Mutating a minibinder against a YbjN domain protein

The starting design is a 74-residue minibinder with three helices, set against a YbjN domain-containing protein from Sphingomonas. Its first helix lies across a largely hydrophobic patch of target strands and helix, its second meets the target's N-terminal region, and its third rests on the beginning of a target helix. All structures and effects described here are model predictions, untested by experiment.

Target sequence: MTAPRDAGYRAMLSKDNVGDPIIKSGAAGVDFSVLFYNCTEHKDCKTVQFYAGFVKKGVTVDTMNKWNAEHRFARVYLDDDKDPRIEMDVDLDSGGMSPGLFKANIATWESLLGEFQKAIDF

Starting binder sequence: NSNNSEEFLKLLPLQIAIDYVAEKIRGEDEEISEERKEEIIQEMLDVAKEYFDEFGLEFDEDENRELIIELYFN

The predicted pose of the binder on its target:
């Protein structure tokens, strides 16, 4: 499958360092990952995390703090290399996520990711 | 066996396929025929199947058709 990937629409299933699932994804050329946590034998995971990192120097802690104060559902920070990160955790435990709730969470994630990119001038 | 994360694993690649096709048809008339709607759904299913195959997931066409309607046409 080449045309969707060339257009920036990607979904690839992989595994992290401990064998838990990770999806490397992207839409409209903006890359993000979905990490799976609280798994039993690498399955039946209770939490997912939408995650994106950017290589961008010069972003300040004050910018991160202001962004966190002004937005809900996700958190942002500078990693050890001073590069900005954005994360949004969603609970899958008990009843899971209906398609309608999934659509809402994806729309929220995409909106926050786009606003964060603007805020850090990426 | 209840596996909420397995259901999530199916929804994400399906949504990416939906988003790809939706961008391709951006600018078409908002009023579409039932025949055009079926063509769009079939293209979304075709793209999604490629992702499902790469994920090693079973592709249930009827289930995914209903999900496409709920996620995109609802």

Each design is made from the current lead, the best binder so far, and compared with it. Mutations are always in the binder.

We begin with Asn4 to Ile and Tyr51 to Phe; the binder is now predicted to bind much less readily. Asn4, in helix 1, originally hydrogen-bonds to the target backbone at Leu92 and Ser94, and Tyr51, in helix 2, does so at Tyr9. Neither new side chain can form such bonds. The binder settles into another pose, with Ile4 against target Phe32 and Glu110, and Phe51 against target Pro99 and Phe102.

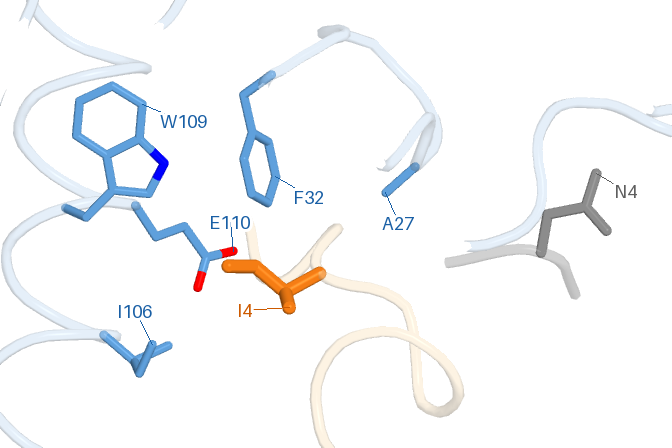
Asn4 to Ile near target Phe32 and Glu110, with the old binder overlaid on the new pose, the old side chain gray, the new one orange and target residues blue. In every panel, a dashed line is a polar contact in that particular model; the text follows the consensus of the predictions, so the two can differ.

Checked by computation, Gln15 to Ser with Glu54 to Leu looks like a major downgrade. Gln15 in helix 1 normally leans on target Phe102, while Glu54 in helix 2 forms a salt bridge with target Arg5. Serine is shorter and leucine uncharged, so both interactions may suffer. No reliable pose emerges.

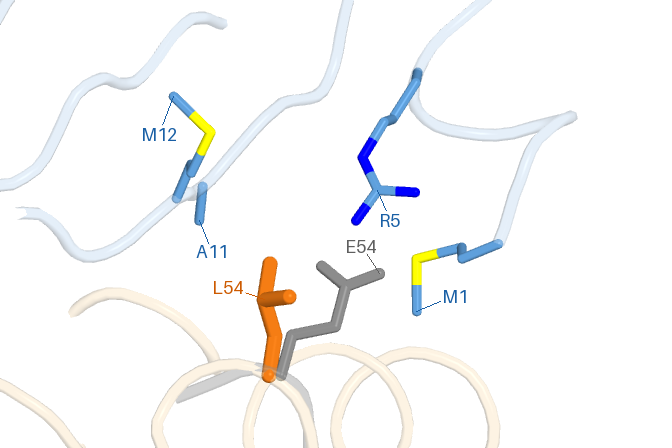
Glu54 to Leu, overlaid on the earlier pose, near target Met1 and Arg5.

Predicted affinity following Leu12 to Pro decreases sharply from that of the current lead. Leu12 nestles among target Ile23, Val34 and Phe102. Proline offers less hydrophobic reach and lacks the backbone hydrogen a helix needs, which may explain why this binder cannot be placed with confidence.

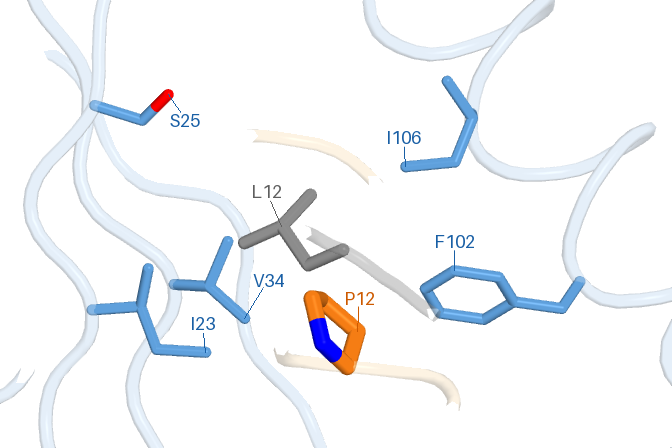
Leu12 to Pro among target Ile23, Val34 and Phe102.

In terms of modelled binding, Ile16 to Trp with Tyr20 to Val is a large step backward. In helix 1, position 16 trades target Tyr9 for Ala11 and Ile23. Valine keeps the contact Tyr20 has with target Tyr9 but loses Ala3, Pro4 and Ala7. Binder Phe8 also leaves target Phe50, suggesting that the redistributed bulk disturbs how the helix sits.

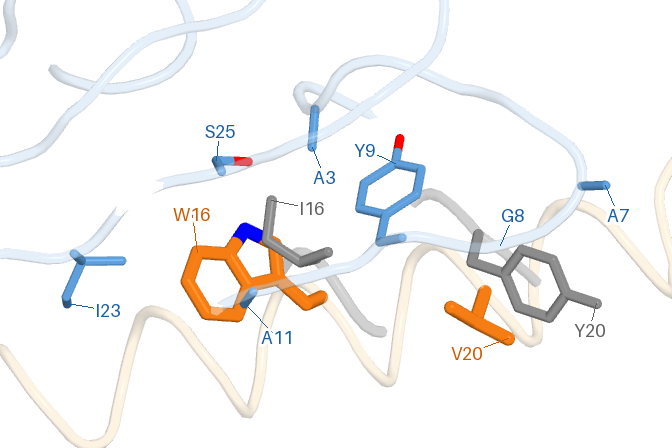
Ile16 to Trp and Tyr20 to Val beside target Tyr9, Ala11 and Ile23.

Following Gln15 to Phe and Tyr20 to Phe, predicted binding is greatly reduced. Phe15 keeps target Phe102 and adds Ile106, while Phe20, lacking the hydroxyl, loses target Ala3. Binder Ile16 and Asp19 both slip off target Tyr9. The extra hydrophobic contact apparently fails to compensate, though either mutation could be responsible.

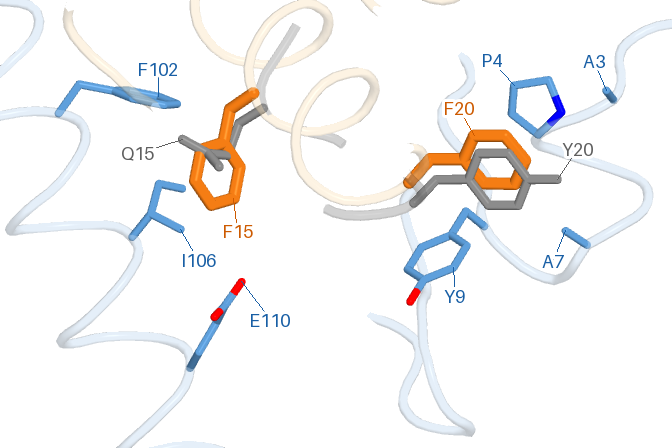
Gln15 to Phe and Tyr20 to Phe with target Tyr9, Phe102 and Ile106.

Take Gln15 to Arg with Glu54 to Gly; the binder is now expected to bind far less readily. It has no dependable pose to inspect. Glycine cannot keep the salt bridge to target Arg5 and tends to loosen helices, and arginine brings a charge to a position beside target Phe102.

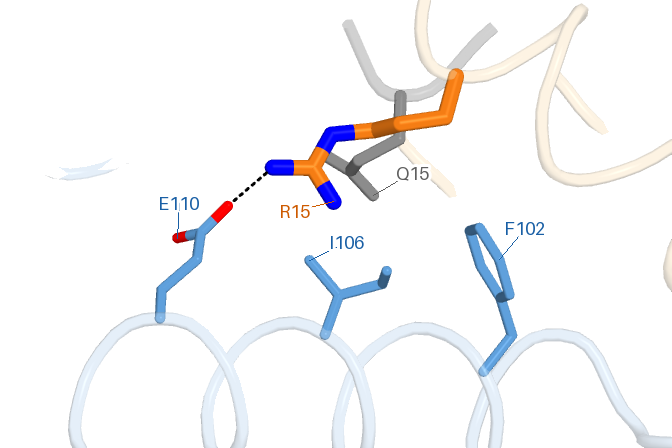
Gln15 to Arg near target Phe102, Ile106 and Glu110.

In the model, Ser2 to Thr with Phe8 to Leu looks like a downgrade. Position 2, in the opening loop, only grazes target Asp44 either way. Phe8 in helix 1 fills a target pocket lined by Val34, Phe36, Val48, Phe50, Leu92, Met97 and Phe102. Leucine falls short of Val34 and Phe50, and binder Asn4 loses its hydrogen bonds. An underfilled pocket is the likelier cause.

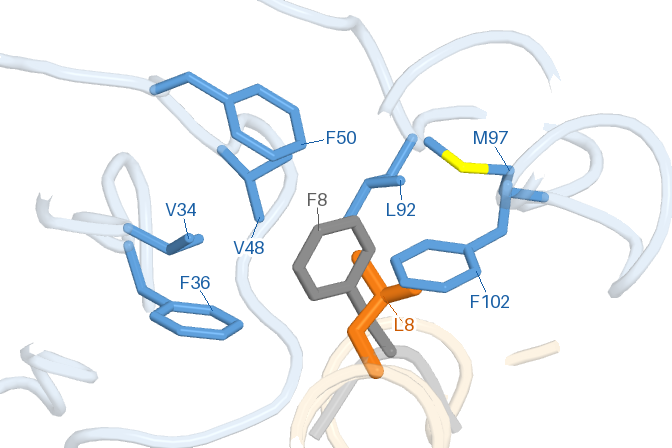
Phe8 to Leu among target Val34, Phe36, Phe50 and Phe102.

Computed affinity after Ser5 to Asp and Tyr51 to Leu decreases steeply. Ser5 in helix 1 touches target Phe36 and bonds to the backbone of Cys45. Aspartate keeps that bond but leaves Phe36 and sits near the negative target Asp44, where repulsion is plausible. Leu51 touches target Tyr9 but gives up the hydrogen bond to its backbone.

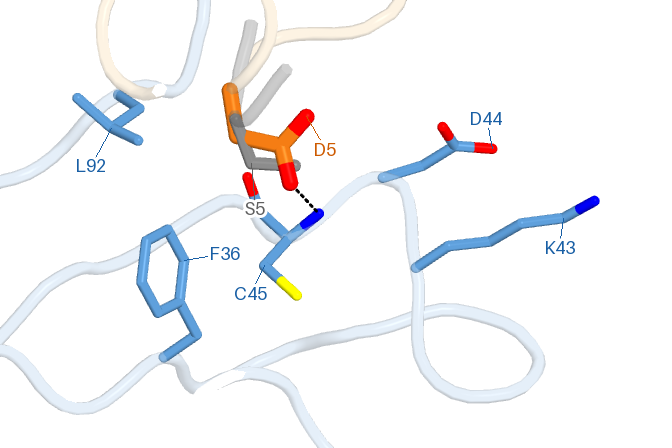
Ser5 to Asp beside target Phe36, Asp44 and Cys45.

For predicted binding, Glu50 to Asp with Glu54 to Phe is a long step back from the current lead. In helix 2, the side chain lying against target Met1 is shortened, and the charge paired with target Arg5 is removed. Either might matter, but the pose is too uncertain to tell.

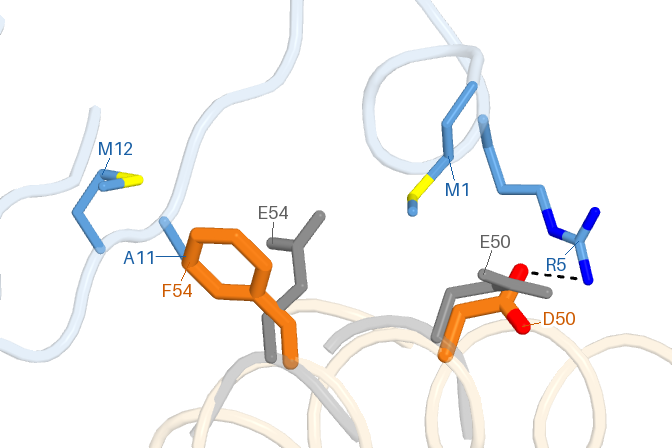
Glu50 to Asp and Glu54 to Phe near target Met1 and Arg5.

Following Asn4 to Phe and Tyr20 to Asn, modelled binding is strongly reduced. The binder docks differently. Phe4 abandons the target's Leu92 loop for a patch including Phe32 and Trp109, and Asn20 leaves the target's N-terminal region and merely brushes Gly96. A hydrophobic residue at position 4 may encourage a competing pose.

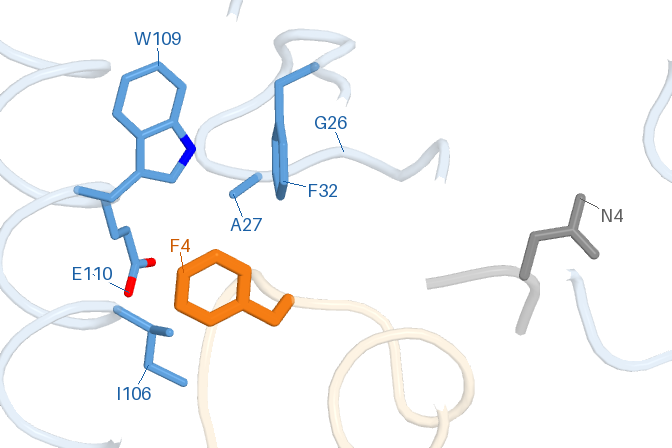
Asn4 to Phe near target Phe32 and Trp109, with the old binder overlaid on the new pose.

Take Gln15 to His with Asp19 to Glu; the binder is now predicted to bind more readily. His15 keeps target Phe102, reaches Ile106 and hydrogen-bonds to Glu110, a combination suited to a flat ring with polar nitrogens. Glu19, a turn along helix 1, touches target Tyr9 and lies near the like-charged Glu110, as aspartate does. The contacts point toward histidine, although neither mutation is tested alone. This design becomes the current lead, carrying both forward.

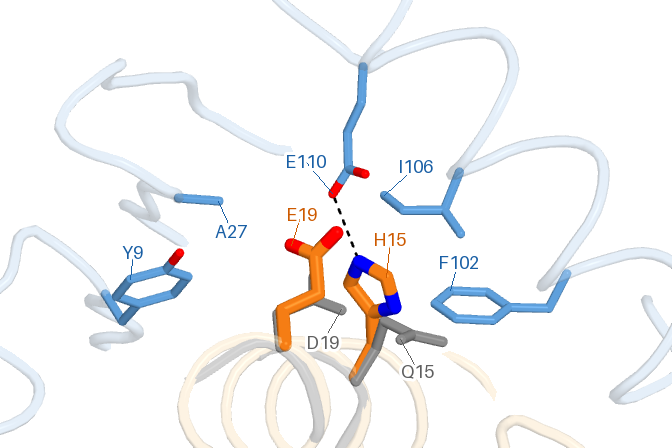
Gln15 to His and Asp19 to Glu with target Tyr9, Ile106 and Glu110.

Checked by computation, Leu9 to Ile looks like an upgrade. This helix 1 residue keeps target Phe36 and exchanges Ile23 for Pro21. Binder Glu6 gains a hydrogen bond to the backbone of target Asp44, and binder Glu50 and Tyr51 pick up target Met1, while binder Val47 leaves target Pro4. Branching nearer the backbone may seat the helix better. Ile9 joins His15 and Glu19 in the current lead.

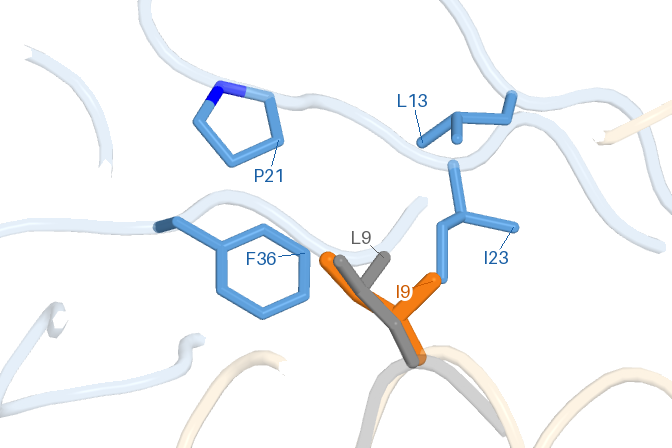
Leu9 to Ile among target Pro21, Ile23 and Phe36.

Expected affinity following Asn4 to Ile and Leu11 to Phe decreases greatly, with the current lead as reference. Isoleucine cannot reproduce the bonds from Asn4 to the target backbone, and a ring at position 11 in helix 1 may crowd target Phe102, which the leucine touches. The model finds no convincing pose.

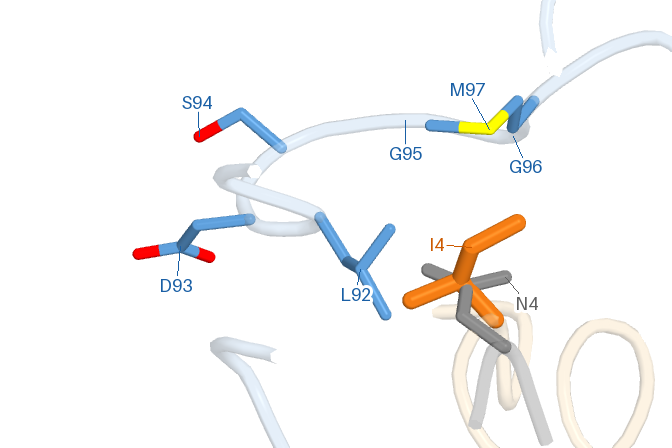
Asn4 to Ile beside target Leu92, Ser94 and Gly96.

In terms of predicted binding, Phe55 to His with Leu71 to Ser is a step backward. In helix 2, His55 gains a hydrogen bond to the backbone of target Leu13 but loses Ala11 and Ile23. In helix 3, Ser71 retains the backbone hydrogen bond with target Lys103, but both it and binder Glu70 come off target Pro99. The lost hydrophobic packing seems to outweigh the new bond.

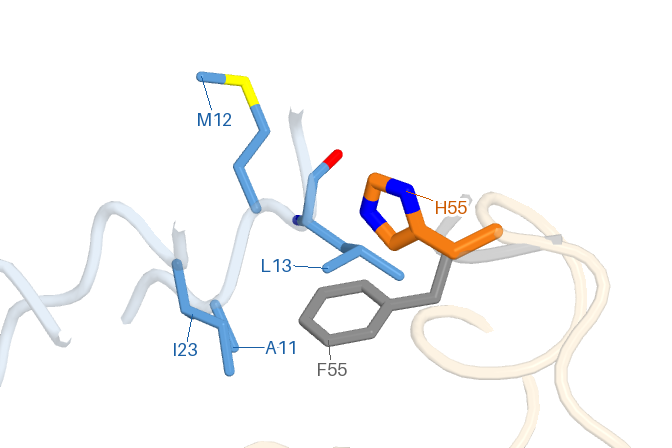
Phe55 to His with target Ala11, Met12, Leu13 and Ile23.

Following Asn1 to Glu, computed binding is essentially unaltered. Neither residue makes a lasting target contact from the tip of the opening loop, which probably explains the indifference. The current lead keeps Asn1.

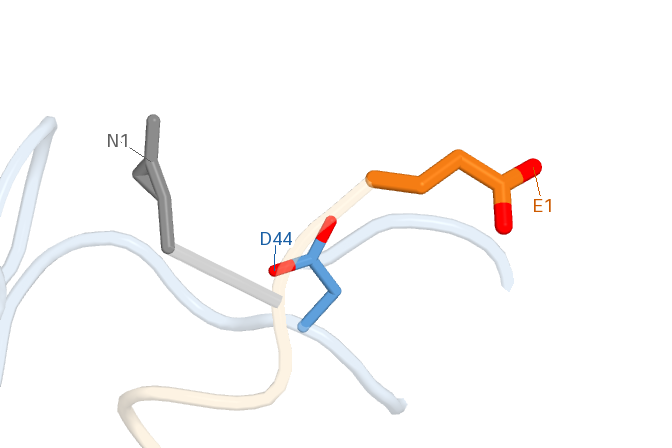
Asn1 to Glu and target Asp44, with the old binder overlaid on the new pose.

Take Ser2 to His; the binder is expected to bind about as before. Histidine rests against target Asp44, which serine only skims, but this contact from a loop appears to add little. The mutation is not kept.

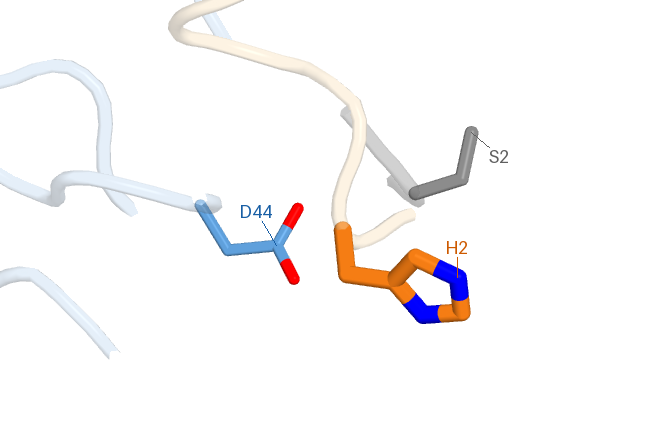
Ser2 to His beside target Asp44.

In the model, Glu23 to Leu with Asn74 to Glu looks like a severe downgrade. Glu23 in helix 1 has only marginal contact with target Tyr9, as does the binder's terminal Asn74 with target Lys103. The mutant has no trustworthy pose, and these contacts do not explain the loss.

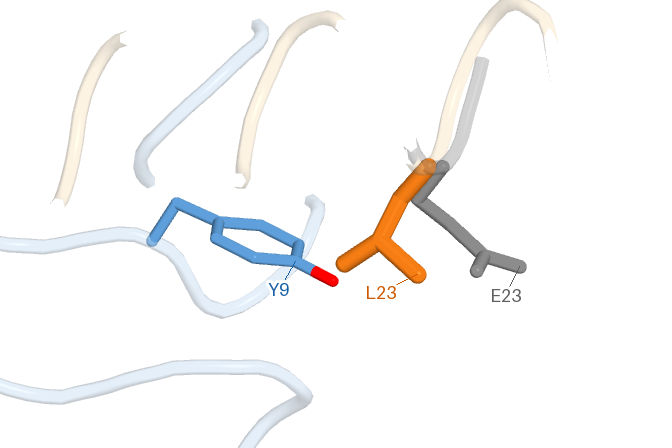
Glu23 to Leu, overlaid on the earlier pose, near target Tyr9.

Predicted affinity after Phe8 to Gln and Ile9 to Glu decreases sharply. Phe8 normally occupies the hydrophobic pocket, with Ile9 alongside on target Pro21 and Phe36. Burying an amide and a carboxylate there would strip them of water with little in return, a likely reason that no clear pose is found.

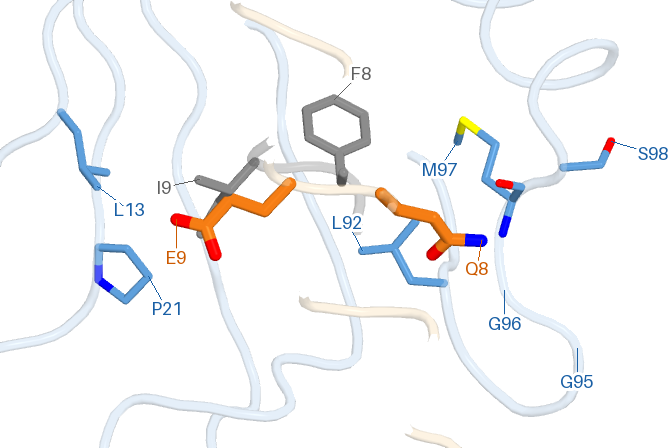
Phe8 to Gln and Ile9 to Glu, overlaid on the earlier pose, near target Pro21, Leu92 and Met97.

For modelled binding, Asn4 to Glu is a large step back from the current lead. The longer side chain bonds to the target backbone at Gly95 in place of Leu92 and Ser94. Binder Ser5 and Glu6 lose their bonds to target Asp44, and binder Tyr20 leaves target Ala3. Asparagine's side chain can both donate and accept hydrogen bonds, unlike glutamate, isoleucine or phenylalanine, and that may be what this target loop needs.

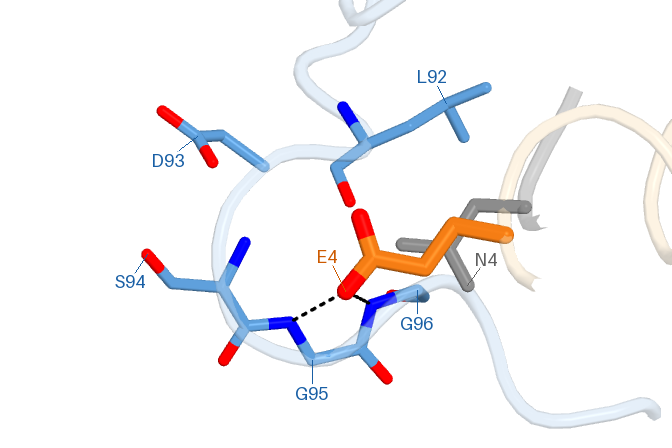
Asn4 to Glu beside target Leu92, Ser94 and Gly95.

The best design overall carries Leu9 to Ile, Gln15 to His and Asp19 to Glu. It is predicted to bind better than the start, with a confidently modelled interface.

Final binder sequence: NSNNSEEFIKLLPLHIAIEYVAEKIRGEDEEISEERKEEIIQEMLDVAKEYFDEFGLEFDEDENRELIIELYFN

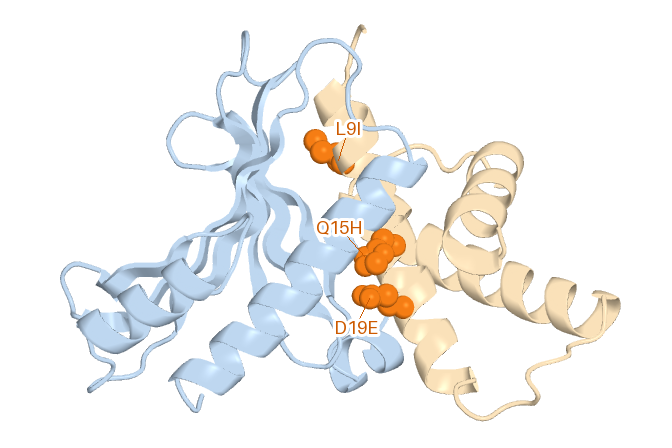
The final complex, with the target pale blue, the binder pale orange and side chains that differ from the start as orange spheres.

Against this target, the predictions favor a hydrophobic face on binder helix 1: phenylalanine at 8 to fill the pocket, isoleucine at 9, and leucines at 11 and 12 against target Phe102. Around that face they favor well-fitted polar residues, with Asn4 and Ser5 bonding to the backbone of target loops. His15, favored together with Glu19, links the hydrophobic patch to target Glu110.

Farther out, the preferred designs keep binder Ile16, Tyr20 and Tyr51 around target Tyr9, a negative Glu54 opposite target Arg5, and hydrophobic Phe55 and Leu71 on target Ile23 and Pro99 respectively. Much of this evidence comes from paired mutations, so individual contributions remain uncertain.

The predictions argue against proline within helix 1, smaller or polar residues at the hydrophobic anchors, hydrophobic or acidic replacements for Asn4, and probably an acid at position 5 beside target Asp44. Binder positions 1 and 2 tolerate the single mutations tried, but sparse contact with the target does not guarantee that a position is free to change.